Client: What is the target?

Consultant: It is uroporphyrinogen-III synthase from Xanthomonadaceae, an enzyme of tetrapyrrole biosynthesis. The site is a largely helical, arginine-rich surface with neighbouring strands and loops.

Client: Here are the sequences.

Target: MTRPDQARTPWYLLSLRPANNHAALRRAVARYGGGLIALSPWRLKRLDSPETRSALASALTASTLVFTSPEAVRAAHALQTLRTSPGQVWLCVGASTARVLQQCGITRVLHPTQMNSEGLLTLLAQQPPTEVGLITAPGGRDLLQQKLLENGIRLHRADVYERQPLRLRTATLDTLQRNATRSLLALSSAEALALLLPQWPDNLRRILYQRPVIATSKRLEDLACARGFISVYRATGPLPRQLAATAAAFRPDKTAQ

Starting minibinder: MPSFEENLSDEQLDELADSLPDSLFGSGDSPLNSEEIIEKLEKFLAGEGPDPDSEEYMRTPENKERYLNDLRIILKDLKEGEEERR

Computed backbone of the complex, before any changes:
Amino acid sequence: MTRPDQARTPWYLLSLRPANNHAALRRAVARYGGGLIALSPWRLKRLDSPETRSALASALTASTLVFTSPEAVRAAHALQTLRTSPGQVWLCVGASTARVLQQCGITRVLHPTQMNSEGLLTLLAQQPPTEVGLITAPGGRDLLQQKLLENGIRLHRADVYERQPLRLRTATLDTLQRNATRSLLALSSAEALALLLPQWPDNLRRILYQRPVIATSKRLEDLACARGFISVYRATGPLPRQLAATAAAFRPDKTAQ
Amino acid sequence: MPSFEENLSDEQLDELADSLPDSLFGSGDSPLNSEEIIEKLEKFLAGEGPDPDSEEYMRTPENKERYLNDLRIILKDLKEGEEERR
């Protein structure tokens, strides 16, 4: 602490996560002194039809259960209290999903080291089940289901939530416009960007095209470049800490004042 | 959880944060920076300001104590970051 720095310039990371799913990235960004502006292209809408309840009840009878996300656990638990039965095996895709299951009282939960569908399939292959109750949501899951069915596994699928597209609120757009020159974009989803770009007024879009974009993959980096973003960088990976650390390296330079 | 005087890993802290209410850290309409989040957490933990947790299962006595401990862990992490940036 030899010389005081100039007053710190606030900076913000723009998050494209679903509504109410920004907390981990917010913590990570705050650890690096930044804030987060949530630009939620969709919310996770819990399903509660008789068909959903029936599908869930059927899935929960299987000897092996697979939960694909934290929201799948929360939505399922809201419909039917989750309880272990003797001999049931409880699997999930990753550690965050396992933590939510544990909060519901399911203490013996396994997840793969590689926390994605491929890791889960590898884990299942170690002791292949004859049937699986799959508690999930529509979309993006077809590969997991296809592989389970190809392996002769009897599948009981329950879709317990879905993505519901959202329009950005005027207040959120106003906040973004006021902070655009101090903001950086965290790009973790091509679909999220596609939903949000048309909602940005032309003047805001021009400003944001000049701001750094932190992409989680080469494909997303290339996408951002193709869409007109000028300063695109790769995070070392998709984790909140990795995104936040990269974003912090490109925050506004407070020493230029 | 026992008092780990050692710190949680960043991955464990991310998982902990994912289990907490999003509103704790601000919103798209009212974003908070690091200093503002620290102040909000300090005020709430001191008995001032609204409880940001709206999920019912987080309000049993057992869950509430765990929730408060989780917030203290997050607050400690953020303050350490502030100290490291000085």

How should I read your answers?

Consultant: All structures and outcomes are computed, with no experiment behind them. Each mutant alters the working design, the best binder so far.

Client: Is F25R/S34N predicted to reduce binding?

Consultant: Yes, sharply. Binder F25 lies against target A23 and R26, and binder S34 against target A30 and G33. The mutant has no reliable placement. An arginine beside R26 may be repelled, though either mutation could be responsible.

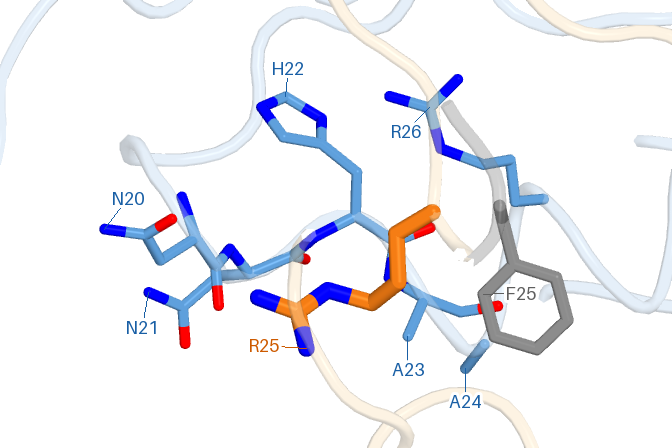
F25R overlaid on the earlier pose near target A23 and R26, with the old side chain gray, the new one orange and target residues blue. Only one of the repeated predictions is pictured each time, with dashes for its possible hydrogen bonds; a bond that most other predictions lack is treated as absent in the text.

Client: Is D22E/F25Y likely to hurt the interaction?

Consultant: Yes, it likely does. Binder D22 hydrogen bonds to the backbone of target H22 and A23, close to where F25 sits. Both replacements are conservative, yet the complex becomes uncertain, suggesting that this loop has little room for extra atoms.

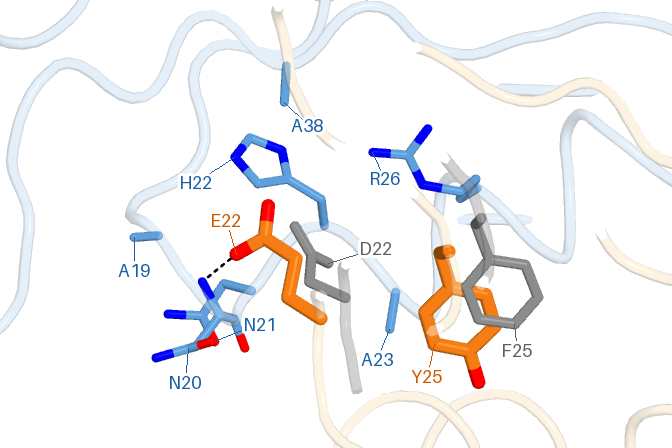
D22E/F25Y near target H22, A23 and R26.

Client: Is G81A/E82A expected to increase affinity?

Consultant: Yes, an increase is expected, and this becomes the working design. Binder G81 only grazes target R31, whereas alanine packs against it and may also steady the third helix. Position 82 makes no lasting contact either way. Binder D22 gains a salt bridge to target R26, while E84 loses its bridge to target R31.

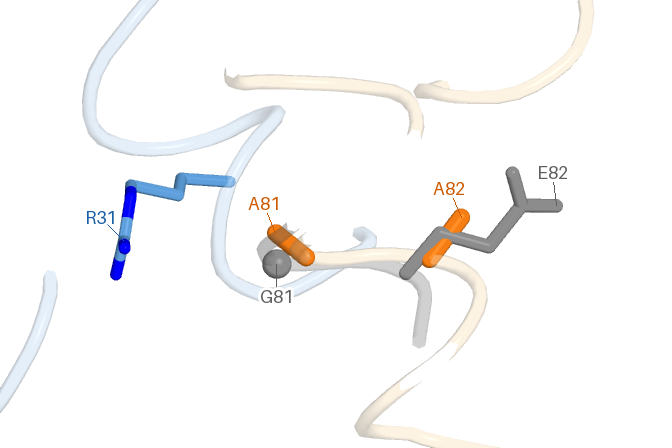
G81A/E82A with target R31.

Client: Would I74A/L78M bind less well than the working design?

Consultant: Yes, far less well by prediction. Binder I74 rests on target R27, and L78 on target A30 and R31. No dependable binding mode emerges, perhaps because this hydrophobic cover is disturbed.

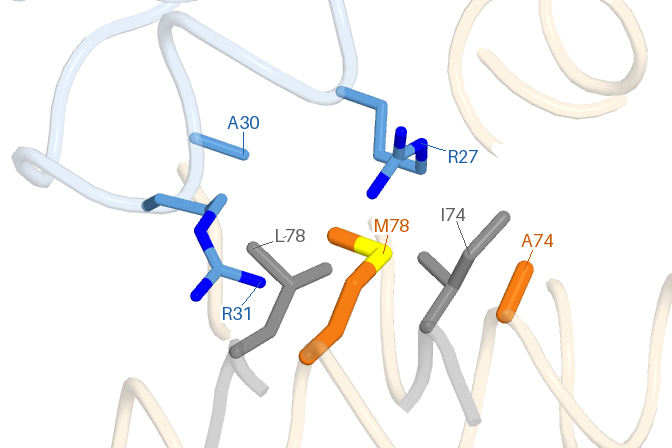
I74A/L78M near target R27, A30 and R31.

Client: Would S34V/R85Q help or hurt?

Consultant: The prediction is that it hurts badly. Binder S34 sits against target A30 and G33, while R85 hydrogen bonds to the backbone of target A30 and R31. Glutamine may fall short and branched valine may crowd, but the mutant's position is too uncertain to tell.

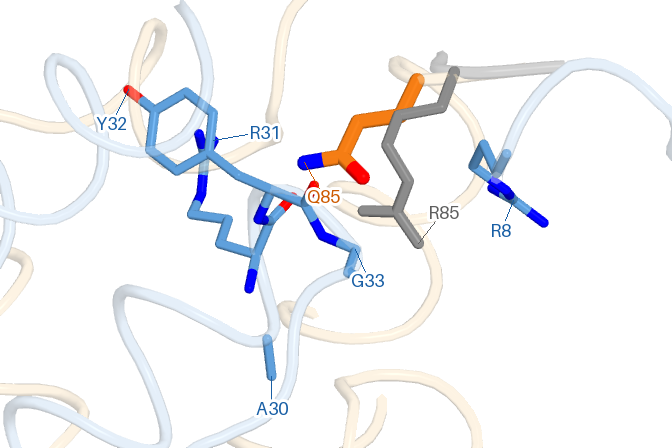
S34V/R85Q overlaid on the earlier pose, showing R85Q near target A30, R31, Y32 and G33.

Client: Does L32T/A81E reduce predicted binding?

Consultant: Yes, greatly. Binder L32 merely brushes target G34 to L36, and A81 packs against target R31. Glutamate might seem a natural partner for that arginine, but no credible pose results. It may be too large, or losing leucine may unsettle the binder's loop.

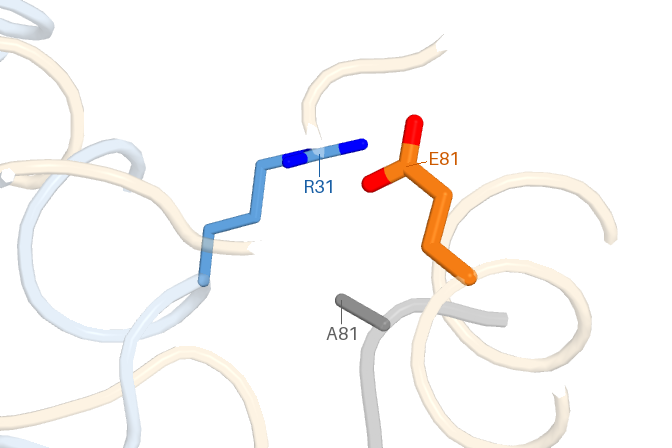
L32T/A81E overlaid on the earlier pose, showing A81E beside target R31.

Client: Is D22E/R85K likely to hurt?

Consultant: Yes, probably severely, and the docking becomes unreliable. Binder D22 bonds to the backbone of target A23 and pairs with R26, while binder R85 holds the backbone of target A30 and R31. Both charges are preserved, so exact length and shape seem to matter at one or both positions.

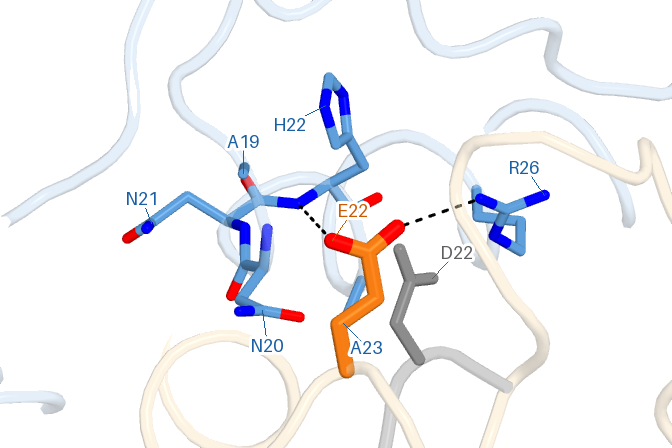
D22E/R85K, showing D22E near target H22, A23 and R26.

Client: Should I expect higher affinity from D10E/D18E?

Consultant: Yes, a large increase is expected, and both mutations are carried forward. Binder D10 only packs against target R241, whereas E10 also forms salt bridges with target R27 and R31. Binder E18 trades a hydrogen bond to the backbone of target A24 for a bridge to R17 and packing on S96. The longer acids plausibly reach charges that aspartate cannot. Elsewhere, binder E55 pairs with target R46, and binder Y57 meets target H77 and C104.

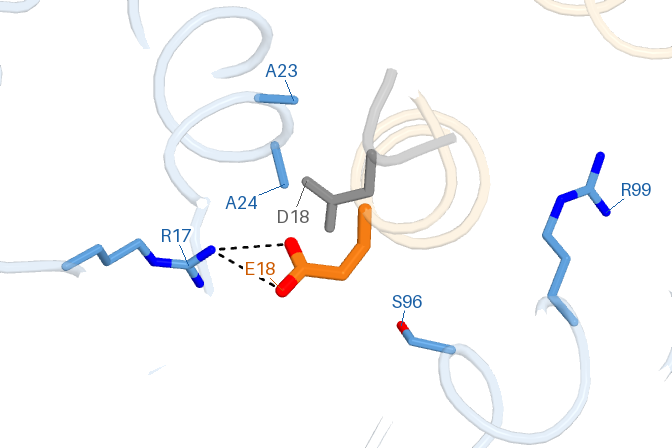
D10E/D18E, showing D18E with target R17, A24 and S96.

Client: Would G28D/N33S bind less well than that design?

Consultant: No, it is predicted to bind better, and it becomes the working design. Binder G28 has no stable contact, but D28 pairs with target R26 and packs against A38. Position 33 stays marginal, near target G34. The new charge pair may explain the gain, although binder E10 loses its bridge to target R27.

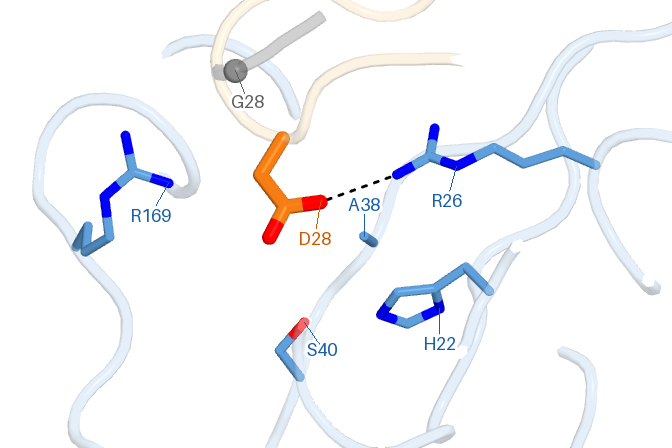
G28D/N33S, showing G28D with target R26 and A38.

Client: Would A17L/E35A help or hurt?

Consultant: It should hurt considerably. Binder A17 nestles against target A24 and R27. Leucine leaves A24 for R27 and R31, and the binder shifts, suggesting crowding. E35A also removes a salt bridge to target R8.

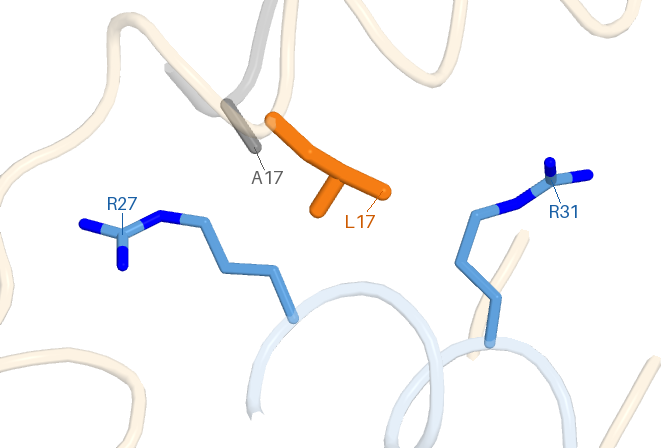
A17L/E35A, showing A17L near target R27 and R31, with the old binder overlaid on the new pose.

Client: Does D14E/S19D reduce binding in the model?

Consultant: Yes, it does. Binder D14 pairs with target R27, while E14 pairs with R241 instead. Binder D19 turns serine's hydrogen bond with target R99 into a salt bridge, but neighbouring E15 and L16 lose packing on target A95 and R99. New charge pairs apparently don't repay what is lost.

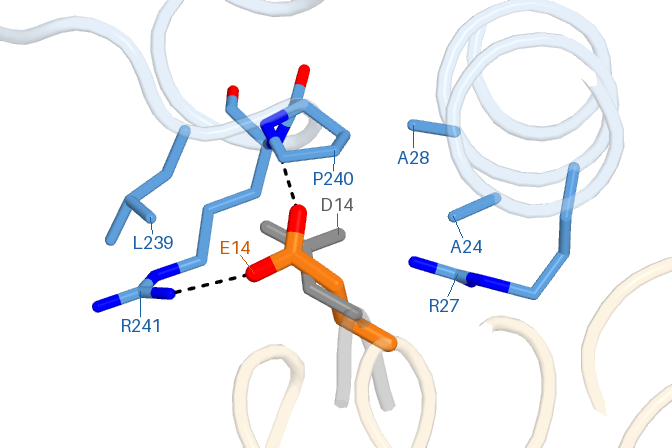
D14E/S19D, showing D14E near target R27, P240 and R241.

Client: Is A17L/R85W likely to hurt?

Consultant: Yes, heavily, according to the prediction. Binder L17 again leaves target A24, and the pose moves. Binder W85 abandons arginine's contacts with target R31 to G33 for a patch including P10, W11 and R251. Binder D14 also loses its bridge to target R27.

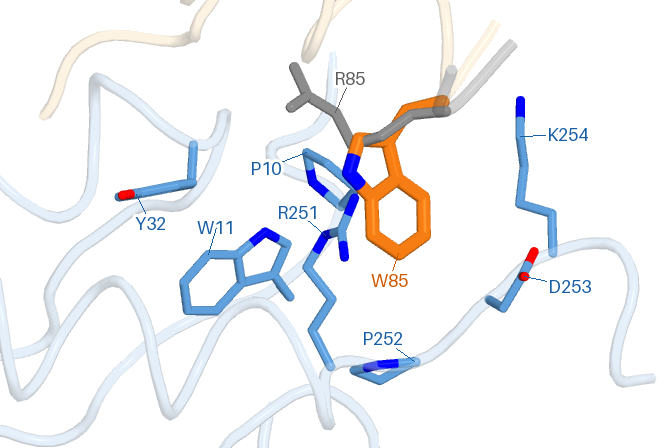
A17L/R85W, showing R85W near target P10, W11 and R251, with the old binder overlaid on the new pose.

Client: Is E15R/R85K expected to raise affinity?

Consultant: No, a steep decrease is expected. Binder R15 still packs against target A95 and S96 but loses glutamate's side-chain hydrogen bonds to S96. Binder K85 keeps none of arginine's contacts with target R31 to G33, suggesting that positive charge alone is insufficient there.

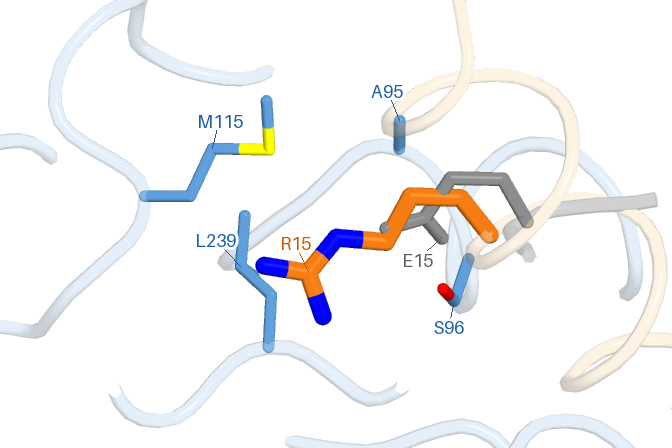
E15R/R85K, showing E15R near target A95 and S96.

Client: Would A17Y/E55D bind less well?

Consultant: Yes, much less well in the model. Binder Y17 still touches target A24 and R27, but the binder is displaced. Binder D55 keeps the bridge to target R46 and adds one to R74. As with leucine, bulk at 17 is the likelier problem, though no mutant isolates it.

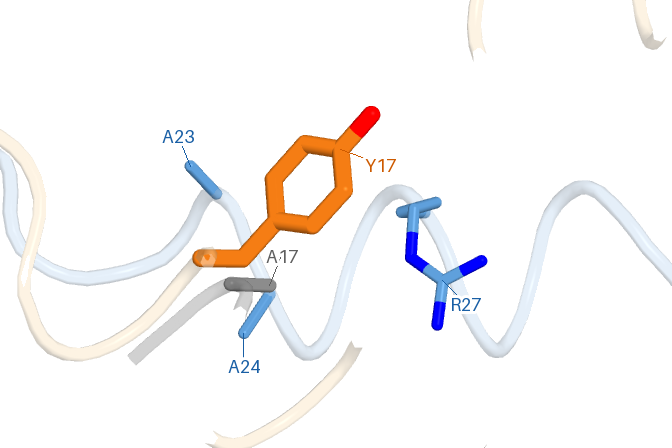
A17Y/E55D, showing A17Y near target A24 and R27.

Client: Would D22L/I37M help or hurt?

Consultant: It is predicted to hurt a great deal. Leucine cannot make binder D22's bonds to the backbone of target H22 and A23 or its bridge to R26, and it only skims N20. Binder M37 packs against target R26, which I37 hardly reaches, but binder D28 loses its bridge to that arginine.

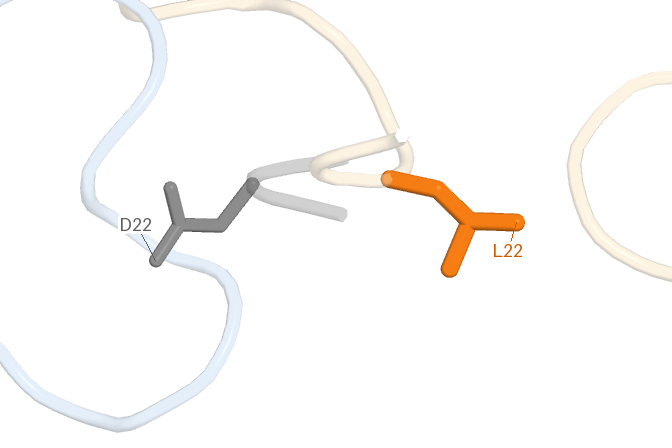
D22L/I37M, showing D22L with the old binder overlaid on the new pose and no target residue close enough to draw.

Client: Does E55Q/N63Q reduce predicted binding?

Consultant: Yes, it does. Neutral Q55 loses the binder's bridge to target R46 and its packing on R74. Binder N63 hydrogen bonds to the backbone of target Q103, whereas the longer Q63 just rests against G105. Either loss could matter.

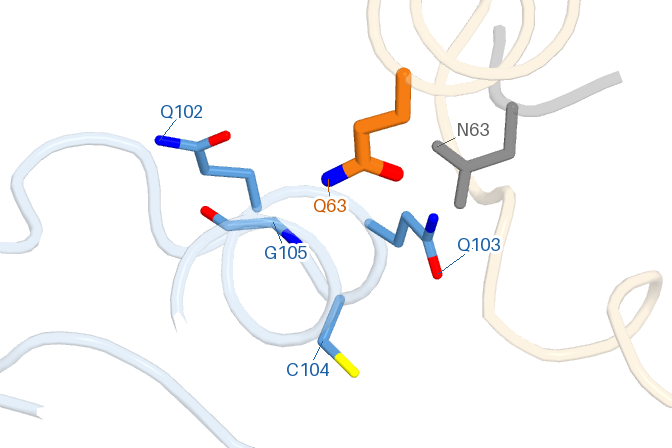
E55Q/N63Q, showing N63Q near target Q103 and G105.

Client: Is D77E/R85M likely to hurt?

Consultant: Yes, it probably does. Binder E77 retains aspartate's bridges to target R27 and R31. Binder M85 keeps the packing on target Y32 and G33 but cannot make arginine's hydrogen bond to the backbone of R31, a plausible cause.

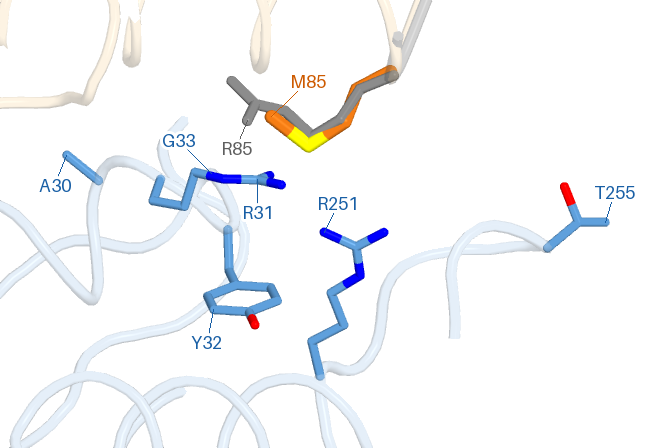
D77E/R85M, showing R85M near target R31, Y32 and G33.

Client: Which design is best overall?

Consultant: The one carrying D10E/D18E/G28D/N33S/G81A/E82A. It is predicted to bind far better than the start, with a confidently modelled interface.

Its sequence is: MPSFEENLSEEQLDELAESLPDSLFGSDDSPLSSEEIIEKLEKFLAGEGPDPDSEEYMRTPENKERYLNDLRIILKDLKEAAEERR

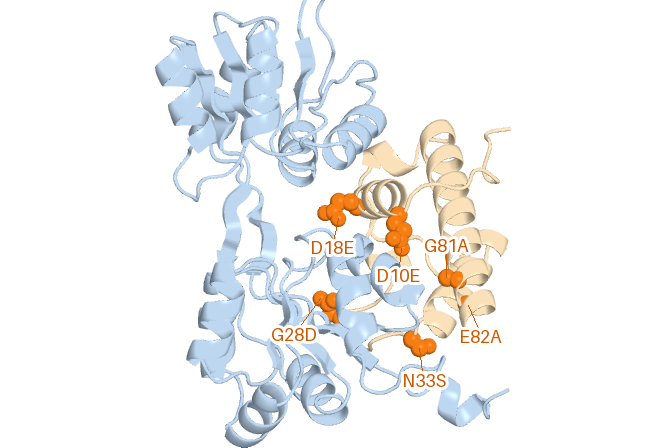
The final complex, with the target pale blue, the binder pale orange and side chains that differ from the start as orange spheres.

Client: What does this target want from a binder?

Consultant: The predictions favor acids that reach its arginines: binder E10 to target R31, D14 to R27, E18 to R17, D22 and D28 to R26, E55 to R46, and D77 to both R27 and R31. Length matters, with glutamate favored at 10 and 18 but aspartate at 14 and 22.

They also favor alanine at binder positions 17 and 81, hydrophobic F25, I74 and L78 against the target helix spanning A23 to R31, a small S34, and hydrogen bonds from binder E15, N63 and R85 to the target's backbone.

Avoid bulk at 17, replacing D22 or R85, and removing acids that already have partners. Because the mutations come in pairs, each single-position preference remains an inference.